# Substitutions in a minibinder against a DUF2007 domain

The target was the DUF2007 domain-containing protein from Clostridiales bacterium.

Target sequence: MRLNKENIYTGTSLEIFNKIRSALELKKIKYEYDIINHNTDSFLVQRGVPRSMSGNPQNSGNIFEIYVAKKDKEEAEYYLKSQKLL

Starting binder sequence: DELRRLEENRALLREVLDVFTPVMRRFGARPEYREAYDAIEGAMPGMDATDRRQIRTVLRLIRKNVRSGNIRNVEELIDVLRDDAALIARRQ

The two are predicted to dock like this:
């Protein structure tokens, strides 16, 4: 559980993940990230591919999450939306 | 504290090699593996403990996913490492 941390991005695109991180670094907004690759995702992919987060069966299967402090969430989202990254 | 930082950076580079060795054994040697290693090494002057912890988290995921055989997953994670290094290097 991430105390005082808020999710601002969840997605499968490495390109967007990096653009968001670059933008937050430029604005000096501290962030953390996580990469979710469920051990059972390969198992689930062979039984059926979730269309929302995993994409097609030939993608990497990584889900990228970015978190910022609760106090920074409004500023981060405002800036990222202004950059058309959210 | 400077000596400690140097020792922690050396330990991290050893961990990168330890993770990339089985990657190369399973999927073959590829230039992007050396490029990621070199990028991490080049980023070390600006690297802090949080950066090292995050890199280690990605290394653990690579090690896990090498065993599953998902090369696309592993190569994307190696790209994350290279991108971590690039972001750290830009902070100067």
């Amino acid at each position: 559980m991430r105390l005082n941390k808020e999710n601002i991005y969840t997605g499968t695109s490495l390109e967007i993940f990096n653009k968001i991180r670059s933008a937050l670094e430029l604005k000096k907004i501290k962030y953390e990230y996580d990469i979710i690759n469920h051990n059972t995702d390969s198992f689930l992919v062979q039984r059926g591919v979730p269309r929302s987060m995993s994409g097609n069966p030939q993608n990497s299967g990584n889900i990228f999450e970015i978190y910022v402090a609760k106090k920074d969430k409004e500023e981060a989202e405002y800036y990222l939306k202004s950059q058309k990254l959210l | 504290d400077e000596l400690r930082r140097l020792e922690e950076n050396r330990a991290l580079l050893r961990e990168v090699l330890d993770v990339f060795t089985p990657v190369m054994r399973r999927f073959g040697a590829r230039p992007e593996y050396r490029e990621a290693y070199d990028a991490i090494e080049g980023a070390m002057p600006g690297m802090d403990a949080t950066d090292r912890r995050q890199i280690r988290t990605v290394l653990r995921l690579i090690r896990k996913n090498v065993r599953s055989g998902n090369i696309r997953n592993v190569e994307e994670l190696i790209d994350v490492l290279r991108d971590d290094a690039a972001l750290i290097a830009r902070r100067q």

All structures and binding effects described here were computed, and only experiments could confirm them.

## Helices 3 and 4 of the binder

The first candidate, p.Lys64Arg with p.Val80Ile, was expected to be a much weaker binder than the starting design, which remained the template for further substitutions. On helix 3, Arg64 formed a new salt bridge with target Asp41. On helix 4, Val80 had packed against target Tyr33, Ile35 and Phe64, and isoleucine also reached Leu14 and Phe17, while binder Leu77 lost touch with target Asn62. The extra methyl group may have crowded this hydrophobic patch.

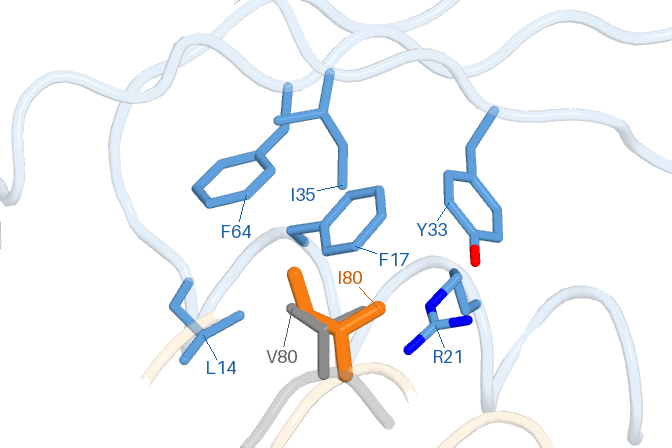
Position 80 in p.Val80Ile, with the old side chain gray, the new one orange, and target residues including Phe17, Tyr33 and Ile35 blue. Only one of the repeated predictions is pictured each time, with dashes for its possible hydrogen bonds; only those that persist from model to model count as bonds in the text.

Combining p.Asn65Gln, p.Arg72Ile, p.Glu76Asp and p.Asp84Gln also gave a far weaker expected binder. Gln65 kept a hydrogen bond to target Asn37, but Ile72 abandoned target Gln58 and Ser60. The shorter Asp76 lost the glutamate's hydrogen bonds to target Ser60 and Asn62, and neutral Gln84 reduced a salt bridge with target Arg21 to a hydrogen bond. These losses probably added up.

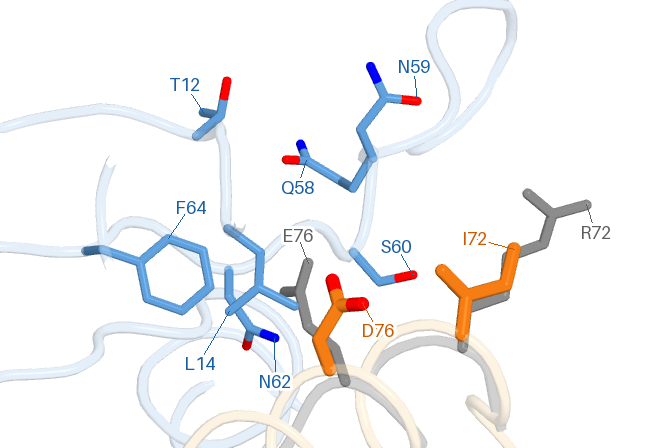
The substitutions p.Glu76Asp and p.Arg72Ile beside target Leu14, Gln58, Ser60 and Asn62.

With p.Lys64Ala and p.Asn65Arg, the candidate was expected to be a much weaker binder. It had no reliable docked arrangement, so its contacts could not be read. Lys64 had made no lasting contact, whereas Asn65 had hydrogen-bonded to target Asn37, a role that a long, charged arginine might fill poorly.

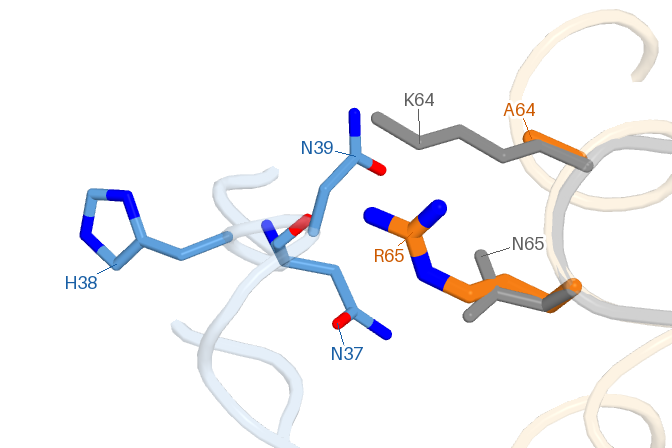
The p.Asn65Arg and p.Lys64Ala variant overlaid on the template's pose, near target Asn37, His38 and Asn39.

A far weaker binder was expected from p.Asn73Thr with p.Arg90Tyr. Asn73 had hydrogen-bonded to target Asn37, Asn62 and the Ser60 backbone, and Arg90 had only grazed target Ser22. The candidate docked differently, with Thr73 against target Thr10 and Tyr90 on target Val49 and Met53. Branched threonine may have fitted the original site badly, or tyrosine may have favored another surface.

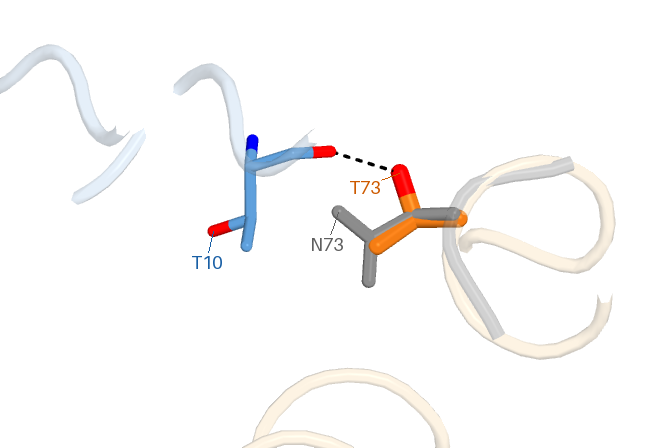
The substitution p.Asn73Thr beside target Thr10, with the old binder overlaid on the new pose.

The pair p.Asn65His and p.Leu87Asn was expected to make a much weaker binder. No dependable complex emerged. Histidine put a ring where Asn65 had bonded to target Asn37, and asparagine removed the nonpolar surface that Leu87 had laid against Arg21 and Ser22 of the target helix. Either change could have been responsible.

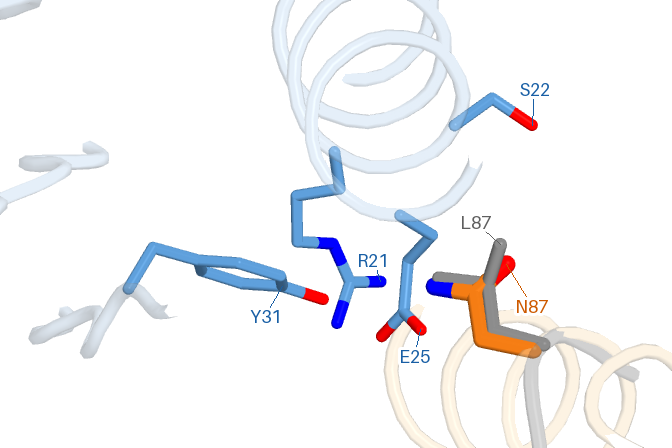
The p.Leu87Asn variant overlaid on the template's pose, beside target Arg21, Ser22 and Glu25.

## The target's loops around Asn37 and Ser60

After p.Gln54Arg and p.Arg72Tyr, the candidate was expected to bind about as well as the template, which was retained. On helix 3, Arg54 still packed on target Tyr33, but its backbone hydrogen-bond partner became Tyr31 instead. Tyr72 gave up a hydrogen bond to the target Gln58 backbone and lay along Gly55, Asn56, Pro57 and Ser60. Broad ring packing plausibly made up for the lost bond.

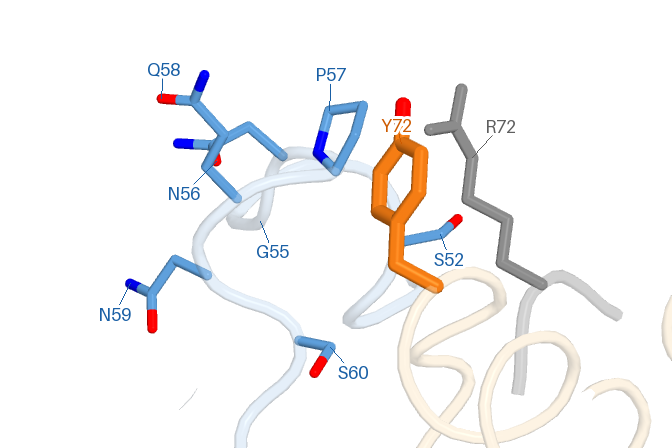
The substitution p.Arg72Tyr beside target Gly55, Asn56, Pro57 and Ser60.

The candidate carrying p.Asn65Gln and p.Asn73Ala was expected to be a stronger binder, and it became the template. Gln65 packed on target Asn37 instead of hydrogen-bonding to it. Ala73 gave up the asparagine's side-chain bonds but stayed against target Ser60 and bonded to Asn62 through its own backbone. Binder Asp79 and Val80 gained hydrogen bonds to target Asn18 and Arg21, respectively. Small, helix-favoring alanine may have let helix 4 settle better, although its effect was not isolated.

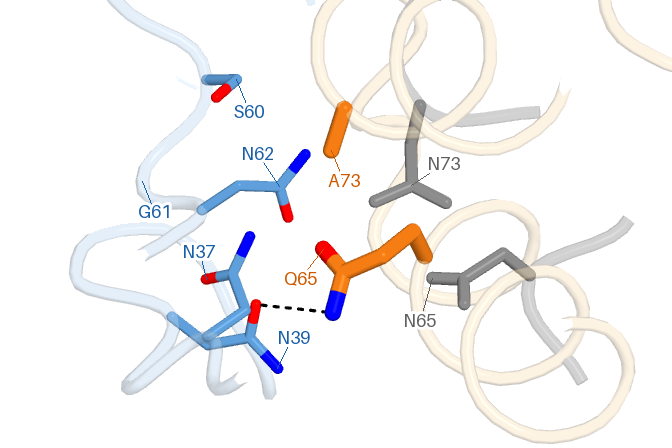
The substitutions p.Asn73Ala and p.Asn65Gln beside target Asn37, Ser60 and Asn62.

## Helix 4 against the target's helix and central patch

Together, p.Arg26Ile, p.Arg67Asp, p.Asp79Phe and p.Arg91Gln yielded a weaker expected binder than the new template. Position 26 stayed away from the target, and Asp67 merely brushed target Asp41. Phe79 kept the packing on target Leu14 but could not hydrogen-bond to Asn18, while Gln91 lost the salt bridge to target Glu25. Removing these two polar links offered the simplest explanation.

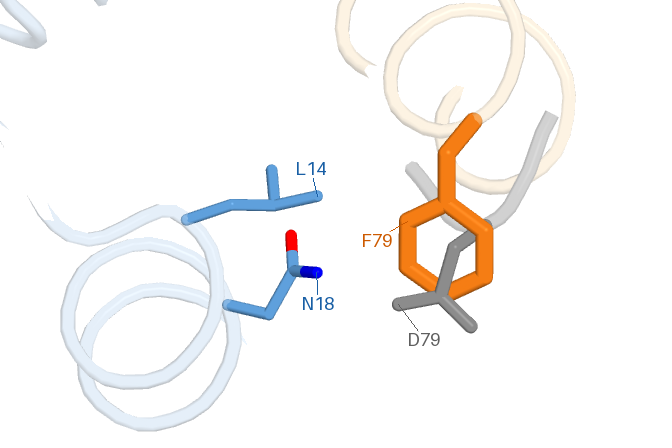
The substitution p.Asp79Phe beside target Leu14 and Asn18.

Expected binding hardly moved with p.Gln65Ser and p.Asp84Thr, and neither was kept. Ser65 let go of target Asn37, which binder Leu61 now touched. Thr84 lacked the aspartate's salt bridge, yet hydrogen-bonded to both target Arg21 and Tyr33. This suggested that a small polar group could serve there without a charge.

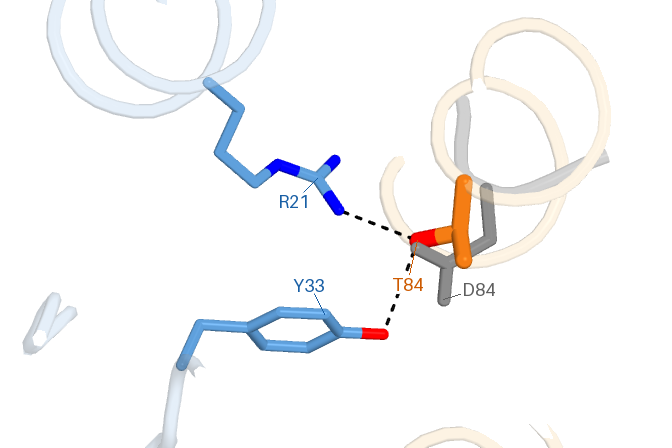
The substitution p.Asp84Thr beside target Arg21 and Tyr33.

When p.Gln65Ser was paired with p.Val80Gln, a far weaker binder was expected. The modelled complex was too uncertain to interpret. Since Ser65 had been tolerated in the previous candidate, suspicion fell on Gln80. It placed a longer, polar side chain where valine had nestled against target Phe17, Tyr33 and Ile35, and burying an amide without partners is costly.

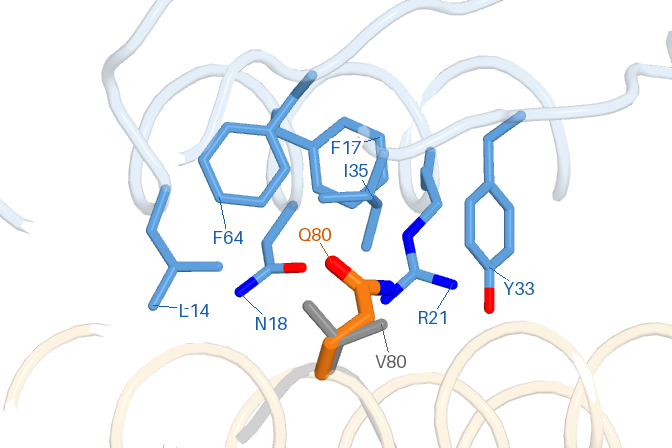
The p.Val80Gln variant overlaid on the template's pose, beside target Phe17, Tyr33 and Ile35.

A candidate with p.Gln54Arg, p.Leu77Arg, p.Asp83Gly and p.Leu87Val was expected to be a weaker binder. Arg54 added a salt bridge to target Glu25 and bonds to Tyr31, and Arg77 reached target Asn62 while still packing on Ile35. However, Gly83 lost the aspartate's contact with target Asn18 and salt bridge with Arg21, and Val87 held Glu25 but not Arg21. Thinner coverage of the target helix, along with glycine's tendency to destabilize helices, may have outweighed the gains.

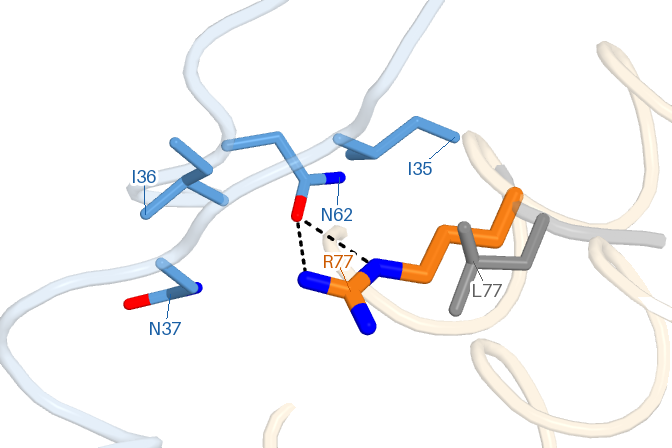
The substitution p.Leu77Arg beside target Ile35, Asn37 and Asn62.

Introducing p.Arg26Val, p.Ser68Ala, p.Glu76Asp and p.Leu77His made the expected binder much weaker. No trustworthy placement was found. Binder positions 26 and 68 had contributed little contact, which pointed toward helix 4. Asp76 had earlier fallen short of target Ser60 and Asn62, and histidine offered a more polar partner than leucine to target Ile35.

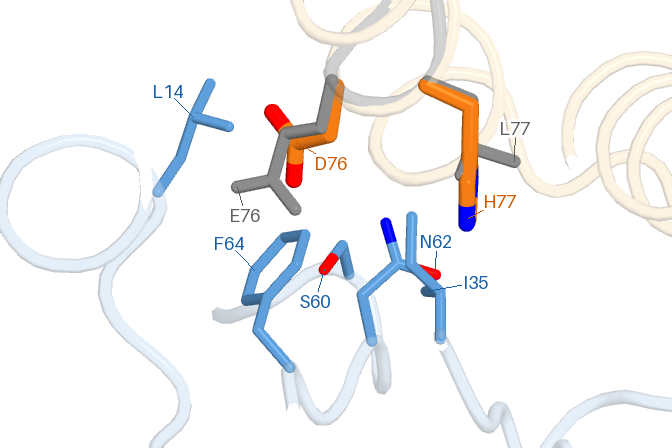
The p.Glu76Asp and p.Leu77His variant overlaid on the template's pose, near target Ile35, Ser60 and Asn62.

The substitutions p.Arg72Lys and p.Glu76Leu likewise produced a far weaker expected binder. Its docking was unresolved. Arg72 had rested on target Ser60, and lysine lacked its flat guanidinium group. Leucine could not reproduce the hydrogen bonds from Glu76 to target Ser60 and Asn62, but the two effects could not be separated.

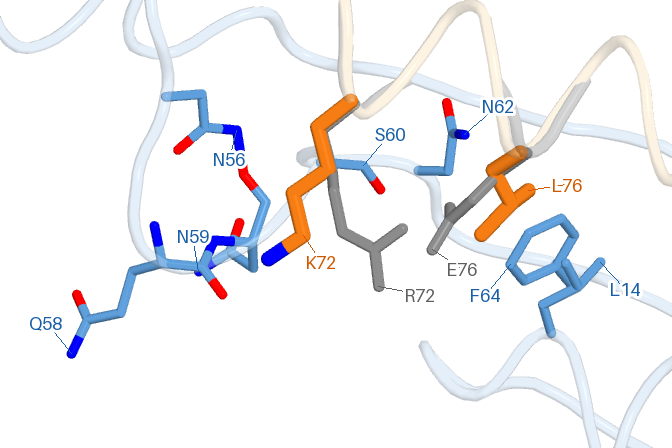
The p.Glu76Leu and p.Arg72Lys variant overlaid on the template's pose, near target Leu14, Ser60 and Asn62.

## The target's strand edge and neighboring helix

With p.Gln54Asn, p.Val58Ala, p.Leu61Gln and p.Asp83Gln, a stronger binder was expected, and all four passed into the template. Gln54 had only packed on target Tyr33, whereas Asn54 hydrogen-bonded to the backbone of Tyr31 and Tyr33. Ala58 still touched that Tyr33, and Gln61 added a bond to the target Ile35 backbone. Amides suit an exposed strand edge because they can both donate and accept hydrogen bonds.

On helix 4, Gln83 exchanged a salt bridge with target Arg21 for packing on it and a hydrogen bond to Ser22. Binder Asp48 and Arg53 also gained salt bridges to target Lys30 and Glu32, respectively. A closer fit along the strand was a plausible cause, though no single substitution could be credited.

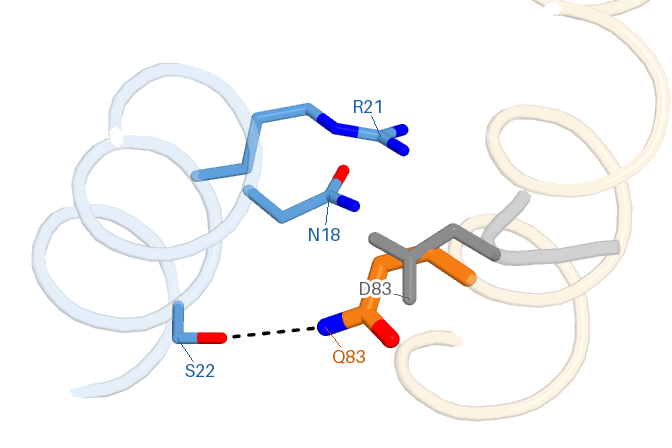
The substitution p.Asp83Gln beside target Asn18, Arg21 and Ser22.

Against this template, p.Asn54Val with p.Leu87Ile was expected to give a weaker binder. Val54 kept only the packing on target Tyr33, and the neighboring salt bridges to target Lys30 and Glu32 disappeared. Ile87 stayed on target Arg21 and Glu25 but lost Ser22. The larger loss of contacts lay at position 54, consistent with a polar side chain anchoring helix 3.

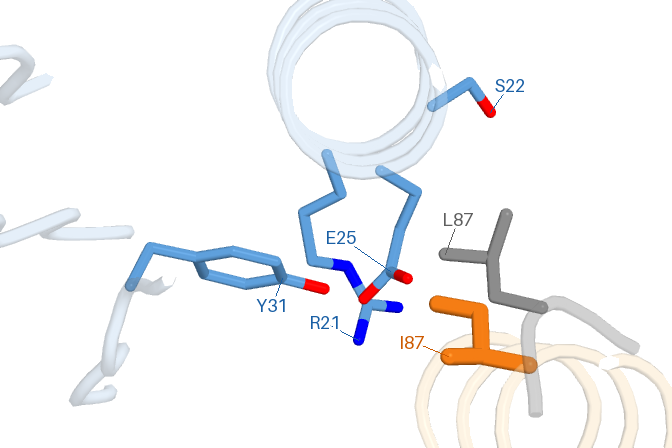
The substitution p.Leu87Ile beside target Arg21, Ser22 and Glu25.

The candidate with p.Asp48Ser and p.Glu76Ile was expected to be neither a stronger nor a weaker binder, and the template stood. Ser48, in a binder loop, lost the salt bridge to target Lys30, against which binder Thr50 now packed. Ile76 kept target Leu14 but dropped the bonds to Ser60 and Asn62, while binder Val80 gained target Phe64. Those bonds therefore seemed dispensable here. The contacts did not explain why isoleucine was tolerated when the candidates with aspartate or leucine fared poorly.

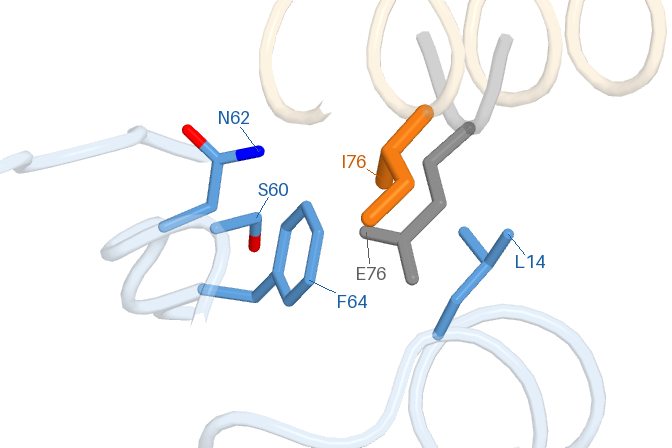
The substitution p.Glu76Ile beside target Leu14, Ser60, Asn62 and Phe64.

For p.Thr50Val, p.Arg53Val, p.Gln83Glu and p.Asp84Ile, the expectation was a much weaker binder. This candidate had no credible bound position. Thr50 had been marginal, but Val53 removed salt bridges to target Glu32 and Asp34, and Glu83 put a charge beside target Asn18 and Ser22. Ile84 could not bond to target Arg21 or Tyr33 as aspartate and threonine had, perhaps leaving their polar groups unsatisfied.

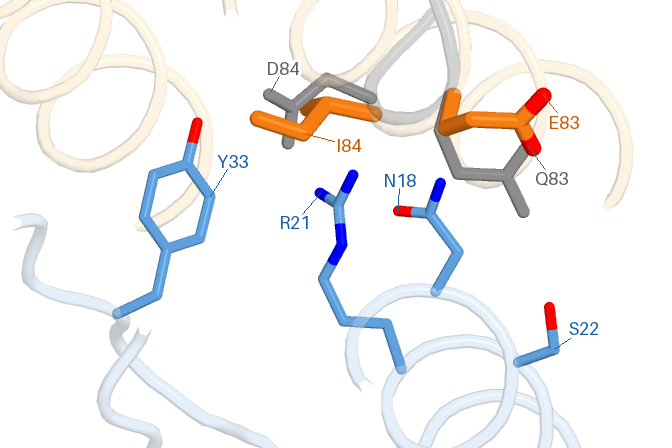
The p.Gln83Glu and p.Asp84Ile variant overlaid on the template's pose, near target Arg21, Ser22 and Tyr33.

Making p.Arg53His and p.Gln65Met left expected binding essentially unchanged, and they were not adopted. His53 packed on target Glu32 without the arginine's salt bridges or its bond to the Tyr33 backbone. Met65 stayed on target Asn37 but lost a hydrogen bond to Thr40. These polar links apparently added little net benefit, perhaps because water competed for them.

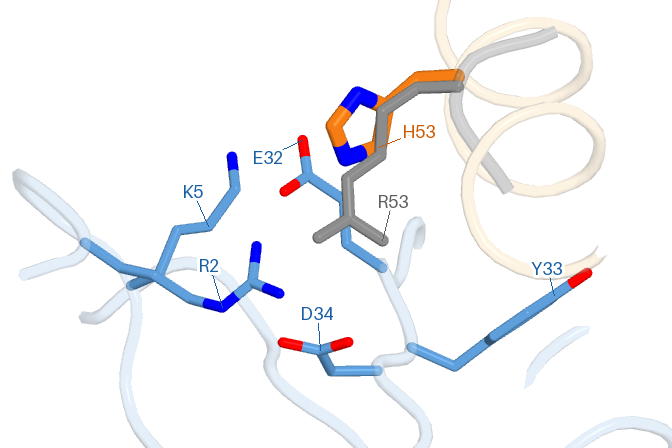
The substitution p.Arg53His beside target Glu32, Tyr33 and Asp34.

## The whole interface

The best design carried p.Gln54Asn, p.Val58Ala, p.Leu61Gln, p.Asn65Gln, p.Asn73Ala and p.Asp83Gln. It was expected to be a far stronger binder than the starting design, and its interface was predicted with confidence.

Final binder sequence: DELRRLEENRALLREVLDVFTPVMRRFGARPEYREAYDAIEGAMPGMDATDRRNIRTALRQIRKQVRSGNIRAVEELIDVLRQDAALIARRQ

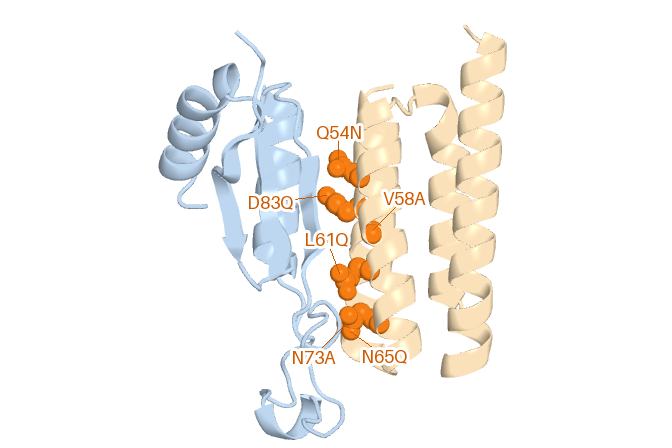
The final complex, with the target pale blue, the binder pale orange and side chains that differ from the start as orange spheres.

Because substitutions always came in groups, the preferences at individual positions remained inferences. On binder helix 3, the predictions favored amides at 54 and 61 to bond with the target backbone from Tyr31 to Ile35, with a small residue at 58. Position 65 accepted glutamine, serine or methionine, while candidates with arginine or histidine there fared badly.

On helix 4, they favored valine at 80 against target Phe17 and Tyr33, leucine at 77 on Ile35, and alanine at 73 beside Ser60. Binder position 72 suited the flat groups of arginine or tyrosine, and 76 accepted glutamate or isoleucine. Facing the target helix, the preferred set was Gln83, a small hydrogen-bonding residue at 84, Leu87, and Arg91 opposite target Glu25.

The predictions argued against a larger or polar side chain at 80, aspartate at 76, glycine at 83, and replacing Leu87. They also gave little reason to pursue peripheral salt bridges at the expense of a snug central fit.